# Reshaping a nanobody against RNase VapC

The target was the bacterial RNase VapC, and the binder was a nanobody of 114 residues. Every structure and outcome here was computed, and none was tested in the lab.

Target sequence: MKVFFDASALVPLVYTRDQWHFTVRRHLALLGQGRPFTMVTSNWTLYEALTIVKRAGHHRVVELHRYAAKAMDIVAVNPAAESEALRRFVGWSDKTASVVDHANLLAALASGCDAILTFDADFLPIAQGTGIRVLGAR

Starting nanobody: QVQLVESGGGLVQAGGSLRLSCAASGSIADAAITGWYRQAPGKQRELVAAINNVDIIAYADSVKGRFTLSRDNAKNTVYLQMNSLKPEDTAVYYCNVEDGKEYWGQGTQVTVSS

Structure prediction before any mutation:
Amino acid sequence: MKVFFDASALVPLVYTRDQWHFTVRRHLALLGQGRPFTMVTSNWTLYEALTIVKRAGHHRVVELHRYAAKAMDIVAVNPAAESEALRRFVGWSDKTASVVDHANLLAALASGCDAILTFDADFLPIAQGTGIRVLGAR
Amino acid sequence: QVQLVESGGGLVQAGGSLRLSCAASGSIADAAITGWYRQAPGKQRELVAAINNVDIIAYADSVKGRFTLSRDNAKNTVYLQMNSLKPEDTAVYYCNVEDGKEYWGQGTQVTVSS
Repeated sequence: MKVFFDASALVPLVYTRDQWHFTVRRHLALLGQGRPFTMVTSNWTLYEALTIVKRAGHHRVVELHRYAAKAMDIVAVNPAAESEALRRFVGWSDKTASVVDHANLLAALASGCDAILTFDADFLPIAQGTGIRVLGAR
Repeated sequence: QVQLVESGGGLVQAGGSLRLSCAASGSIADAAITGWYRQAPGKQRELVAAINNVDIIAYADSVKGRFTLSRDNAKNTVYLQMNSLKPEDTAVYYCNVEDGKEYWGQGTQVTVSS
């Protein structure tokens, strides 16, 4: 099983005051039972999450960077995915997802991820019909 | 807000079976992790079984092969089928839902006599 983590799921891994800190850890514990799973994120997501956790202290930046390097597959948002994400963001006036959300969905699909772990409900409308499961979002 | 109602506890002979139910009233997020914990007298509360929104199920090692967690999405209900019960399974069993907040039932007593 491959699971893509967006920034809302990465930040609480190292930032204990994040409202999703305990929730993300319980998702990890459950995903780790029985079968192996692969943690995936994108380079864009990692850069965003590192920038966010710096507000909690530089130590958190070092911790998250080390965690991602050790435990995750980091995929690049390639030029084709970037162009398609922008096309969707500009063209889909009824969606509230950011251009980064679109890029992350495309990267997750291209990497063969079975699920996205996110606490951003904006993923739900753009994930419909793609076959990817959304963990975490309401 | 979510309210959880457990049922199905009771007294049973060793080797017997019980089926616990946890019905949720109110809205549960699609992200919810639902499951069962238990607490024996003088012990800490421990995980028994849990399921996420993509049907990944975790069991404690002490119950694996004997207990089965299942879900009825239409009824907003999870079940714990407990087979081959042992005196060591005697505890209060609690339903739990996690969806950014934790919700707990009041618990149901399971007593396994030898």

The starting design had no reliably modelled position on the target. Each candidate made one or two swaps in the best design so far, called the parent, and was compared with it. Residues are numbered sequentially along each chain, without an antibody numbering scheme.

## Candidate 1: E98R and D99I

With E98R and D99I in CDR3, the design ranked lower. The swaps replaced two acidic side chains with a basic one and a hydrophobic one. Neither parent nor candidate settled into a convincing pose, so contacts could not explain the difference.

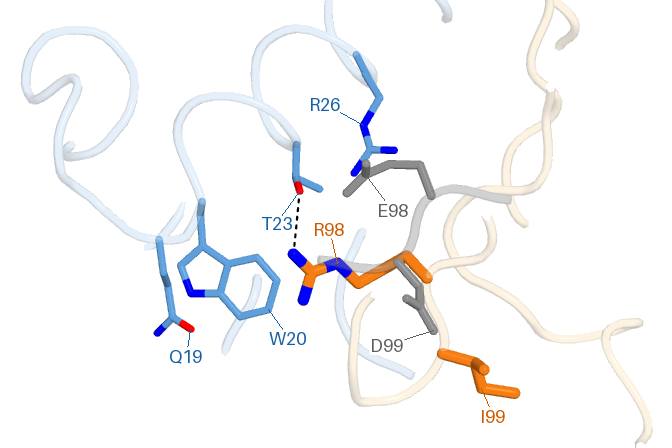
E98R and D99I with target Q19, W20, T23 and R26; in all close-ups, old side chains are gray, new ones orange and target residues blue. Only one of the repeated predictions is pictured each time, with dashes for its possible hydrogen bonds; the discussion ignores those that don't recur across predictions.

## Candidate 2: V54L

The CDR2 swap V54L was computed to be favorable. A well-defined pose appeared, with L54 resting against target A115, R133 and L135. Leucine reaches farther than valine, which may have helped it meet this partly hydrophobic patch. This design became the parent.

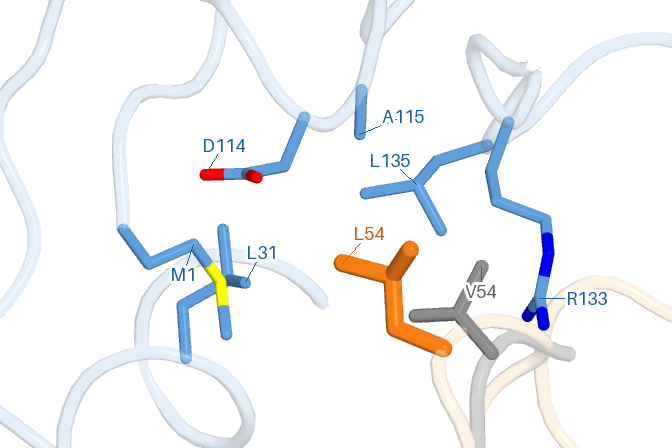
V54L with target L31, A115, R133 and L135.

## Candidate 3: N53F and E98N

Pairing N53F in CDR2 with E98N in CDR3 made the modelled interaction much weaker. In the parent, N53 lay along a target strand, touching L135 and hydrogen bonding to the V134 backbone, while its own backbone bonded to R133. E98 leaned on the target helix at T23 and hydrogen bonded to H27. Phenylalanine cannot reproduce asparagine's side-chain bond, and asparagine is shorter than glutamate and uncharged. Either could explain why the pose became uncertain.

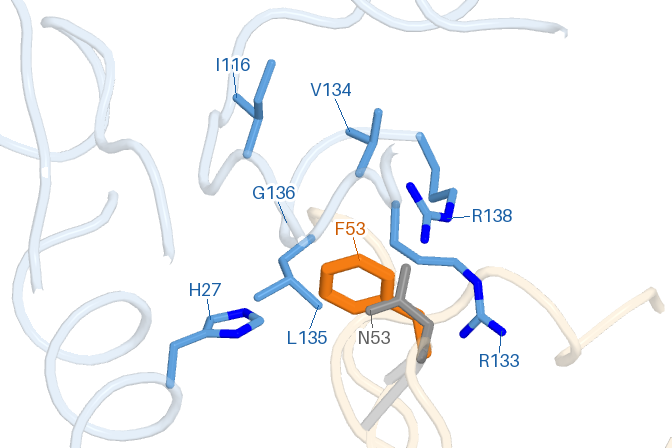
N53F laid onto the parent's pose, with target R133, V134 and L135.

## Candidate 4: N53H and A58I

The CDR2 swaps N53H and A58I ranked far lower, and no dependable pose remained. Histidine can hydrogen bond, but its ring might not fit where N53 met the target strand. A58 had sat against target L30 and Q33, where isoleucine may have been too bulky.

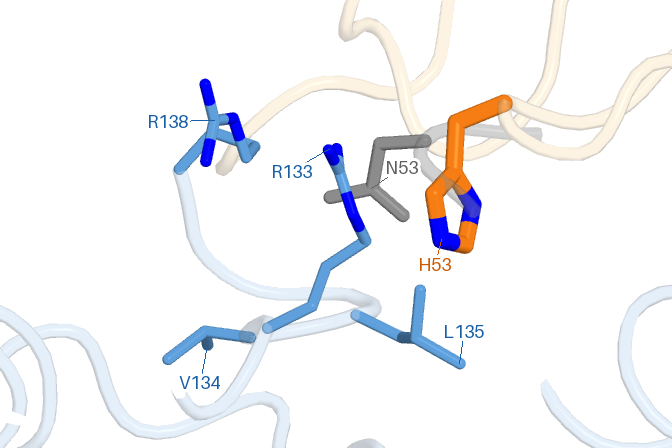
N53H with target R133, V134 and L135.

## Candidate 5: D30I and G100E

Combining D30I in CDR1 with G100E in CDR3 was expected to give a weaker binder. The backbone of D30 had hydrogen bonded to target R138, and G100 had grazed target W20 and G136. The candidate could not be placed reliably. Losing an acid near an arginine, or losing glycine's flexibility, could have contributed.

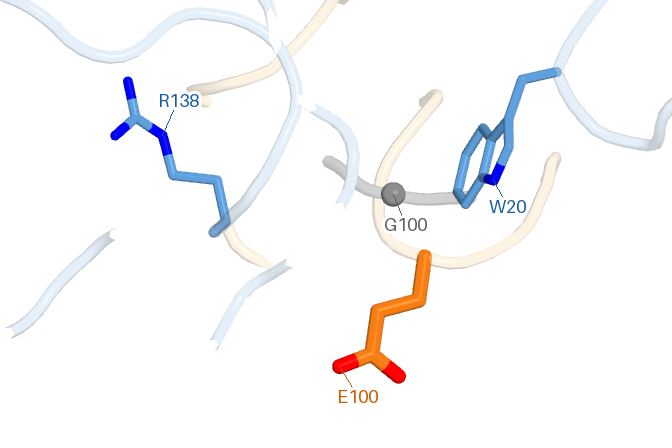
G100E with target W20 and R138.

## Candidate 6: A50S

A50S in CDR2 left the ranking essentially unchanged. Alanine had packed against target L30, whereas the more polar serine only brushed L30 and R26. The pose shifted: binder D30 gained a salt bridge to target R133, and binder E98 gained contacts with T23 and R26. Meanwhile, binder A32 lost its packing on G136, and A58 came off L30. Gains and losses apparently balanced, and the parent was kept.

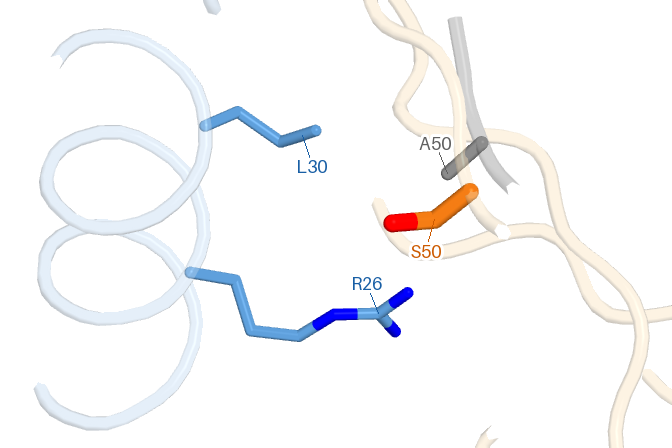
A50S with target R26 and L30.

## Candidate 7: I56E and E98T

Together, I56E in CDR2 and E98T in CDR3 were computed to be strongly unfavorable. I56 had packed against target M1, a hydrophobic partner ill suited to glutamate. Threonine may also have been too short to preserve E98's contacts with target T23 and H27. With no trustworthy pose, the causes could not be separated.

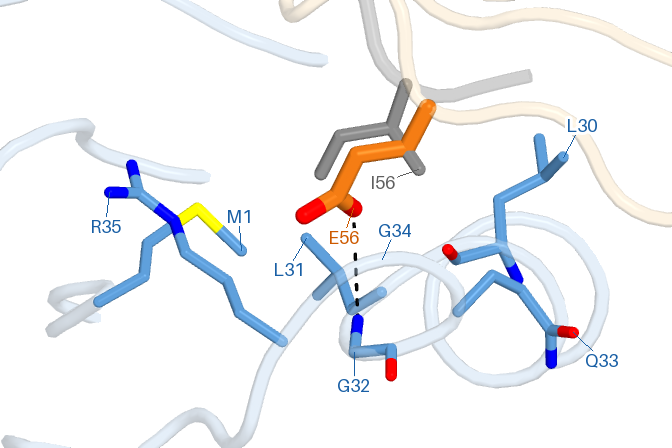
I56E with target M1, L30, L31 and Q33.

## Candidate 8: N53W and I57L

The design carrying N53W and I57L, both in CDR2, ranked lower and lost its defined pose. I57 had only skimmed target L30, so suspicion fell more on the large tryptophan replacing N53 at the target strand. Phenylalanine, histidine and tryptophan had now all fared poorly at 53, though each came with a second swap.

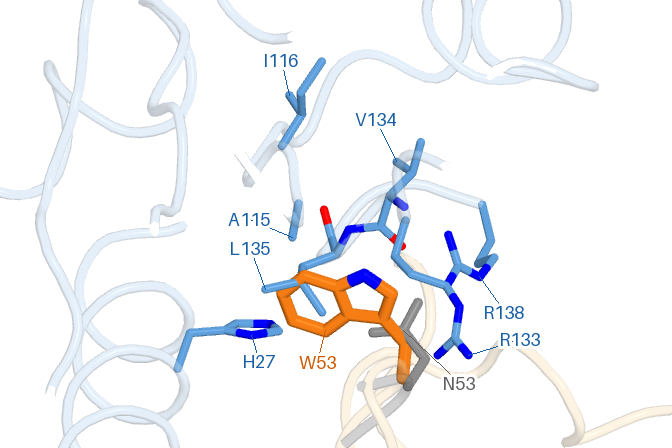
N53W laid onto the parent's pose, with target R133, V134 and L135.

## Candidate 9: N52L and L54E

With N52L and L54E in CDR2, the modelled interaction got much stronger. N52 had made only glancing contact with target L30, L31 and L135. L52 packed against L30 and L31, a natural match of hydrophobic side chains. E54 had no consistent target contact, so the packing L54 had supplied was dispensable in this combination.

The pose shifted and brought in the nanobody framework, with Y37 against target R26 and L47 against target L30 and Q33. Binder N53 lost its backbone bond to R133, A58 left Q33, and D99 left R138. Better coverage of the target helix is a plausible explanation, although neither swap was tried alone. Both were carried into the new parent.

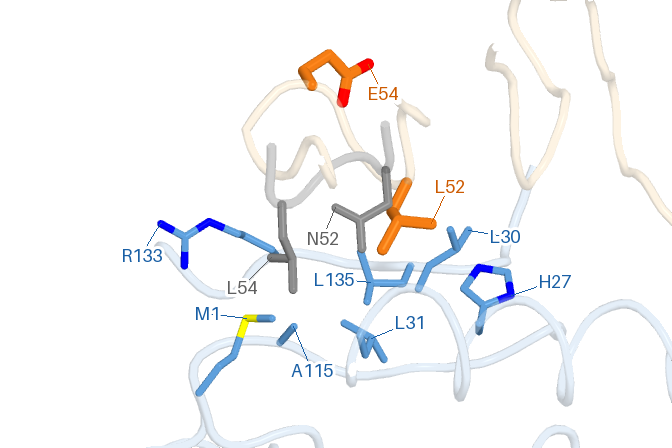
N52L and L54E with target L30, L31, A115, R133 and L135.

## Candidate 10: D30R and D99G

D30R in CDR1 plus D99G in CDR3 was expected to make a much weaker binder. R30 kept D30's packing against target R138 and added a hydrogen bond to its backbone, but brought two positive side chains together. D99 had lightly touched target W20 and T23, while G99 brushed only W20. Binder E98 and G100 each lost a hydrogen bond to target T23, suggesting that a loosened CDR3 contributed.

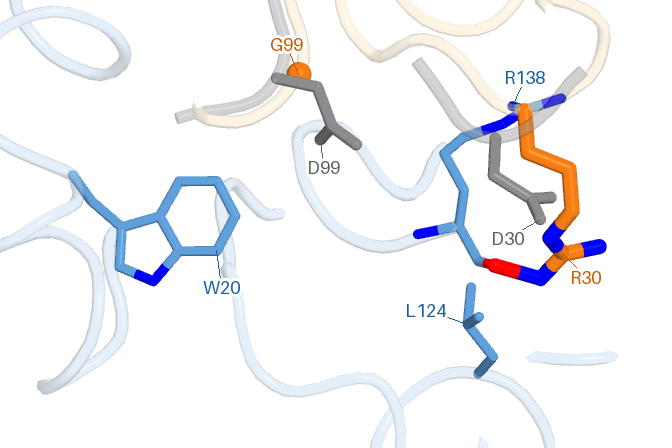
D30R and D99G with target W20, L124 and R138.

## Candidate 11: D30S and G100E

The candidate with D30S and G100E ranked far below the parent. Neither new residue held a lasting contact, so the packing of position 30 on target R138 and the backbone bond from 100 to target T23 were gone. Binder E98 lost its bond to the T23 backbone, and Y37 came off target R26, though I56 gained packing on target L135. Glycine may allow a loop shape that glutamate disfavors.

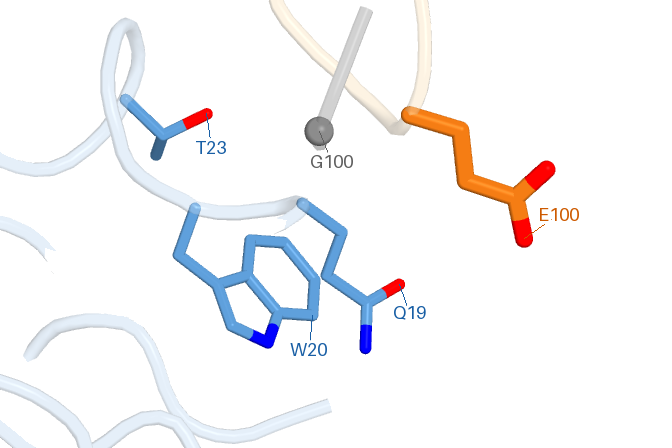
G100E with target Q19, W20 and T23.

## Candidate 12: I33P and Y59L

Introducing I33P in CDR1 and Y59L in CDR2 was computed to be highly unfavorable, leaving no credible pose. I33 had nestled against R26, H27 and L30 on the target helix, while Y59 had hardly touched target Q33. Proline reaches less far than isoleucine and constrains the backbone, making it the likelier cause.

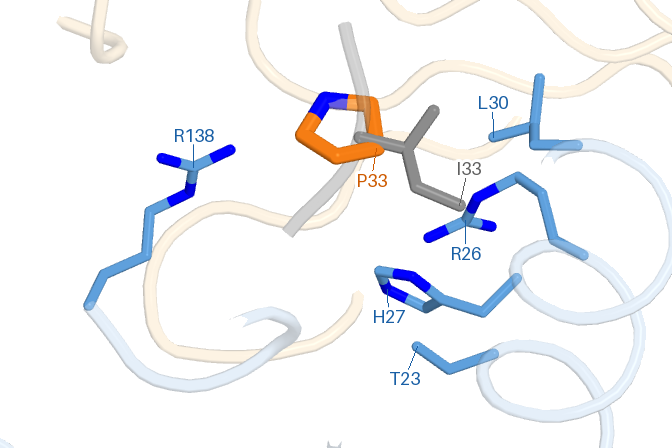
I33P with target R26, H27 and L30.

## Candidate 13: A32S

The single CDR1 swap A32S made the modelled interaction far weaker. Serine packed on target G136 as alanine had, and binder L52, N53 and I56 even gained contacts with target H27, G136 and L135, respectively. However, binder E98 and G100 again lost hydrogen bonds to target T23. The added hydroxyl may have disturbed a close fit, though the local contacts did not show how.

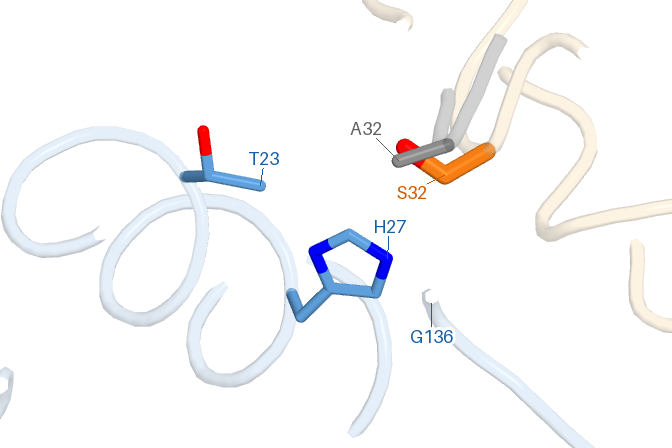
A32S with target T23, H27 and G136.

## Candidate 14: D30S and I56L

D30S in CDR1 with I56L in CDR2 was expected to give a stronger binder. S30 only grazed target R138, where D30 had packed. L56 kept isoleucine's contact with target M1 and traded R133 for L135, a more hydrophobic partner. The backbone of binder L52 also gained a hydrogen bond to R138.

Neither swap could be credited alone, but the presence of D30S here suggested that G100E had been the larger problem in candidate 11. This design became the parent.

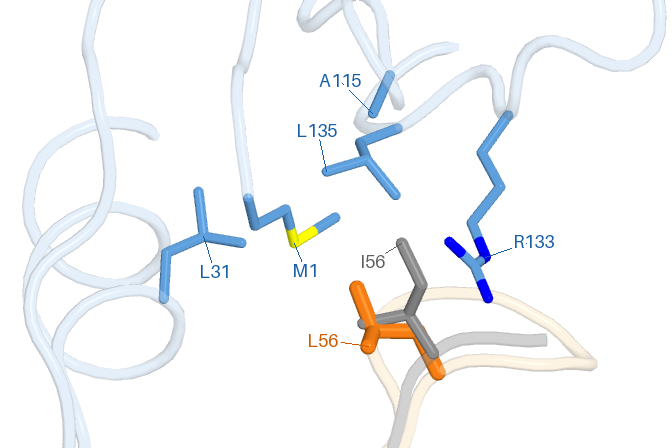
I56L with target M1, R133 and L135.

## Candidate 15: I33D

On its own, I33D in CDR1 ranked much lower, and the pose was no longer well defined. Isoleucine had covered target R26, H27 and L30. Aspartate might seem a good partner for R26, but it probably lost hydrophobic packing and placed a charge where burial was costly.

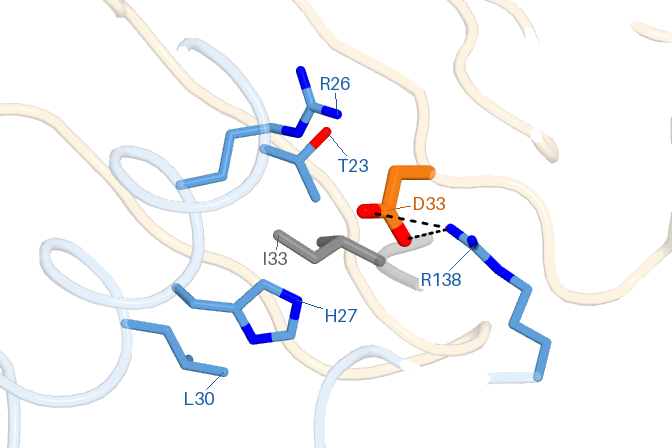
I33D with target R26, H27 and L30.

## What the predictions favor

The best design overall was candidate 14, carrying D30S, N52L, V54E and I56L relative to the start. It ranked far higher than the starting nanobody and had a confidently predicted interface.

Final nanobody: QVQLVESGGGLVQAGGSLRLSCAASGSIASAAITGWYRQAPGKQRELVAAILNEDLIAYADSVKGRFTLSRDNAKNTVYLQMNSLKPEDTAVYYCNVEDGKEYWGQGTQVTVSS

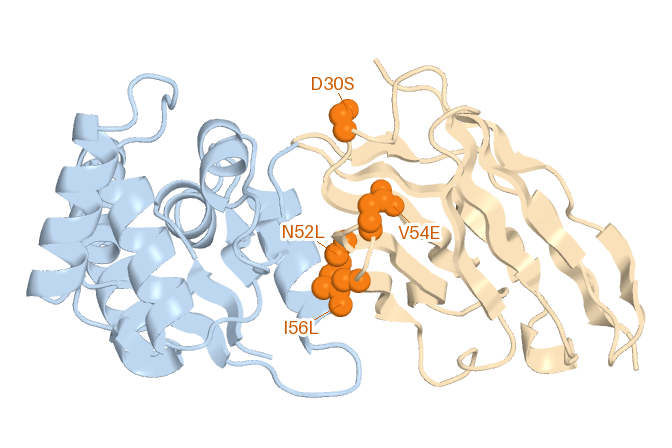
The final complex, with the target pale blue, the binder pale orange and side chains changed from the start as orange spheres.

The predictions favor hydrophobic coverage of the target helix. Binder I33, L47, A50, L52 and A58 gathered around target L30, with L52 also reaching L31. Nearby, binder L56 covered target M1 and L135. Position 54 needed no steady contact in this pose.

Polar contacts bordered that patch. Target R26 hydrogen bonded with binder Y37 and N96 and formed a salt bridge with E102. Target T23 bonded with binder E98 and the G100 backbone, and designs that lost these bonds ranked much lower. Binder N53 bonded to the target V134 backbone, while the backbones of binder A31, A32 and L52 held target R138.

The clearest swaps to avoid, each tested alone, are serine at binder position 32 and aspartate at 33. Paired swaps argue more tentatively for keeping asparagine at 53, glutamate at 98, glycine at 100 and a hydrophobic residue at 56. They also counsel against extra positive charge beside target R138, which already lay close to binder R71.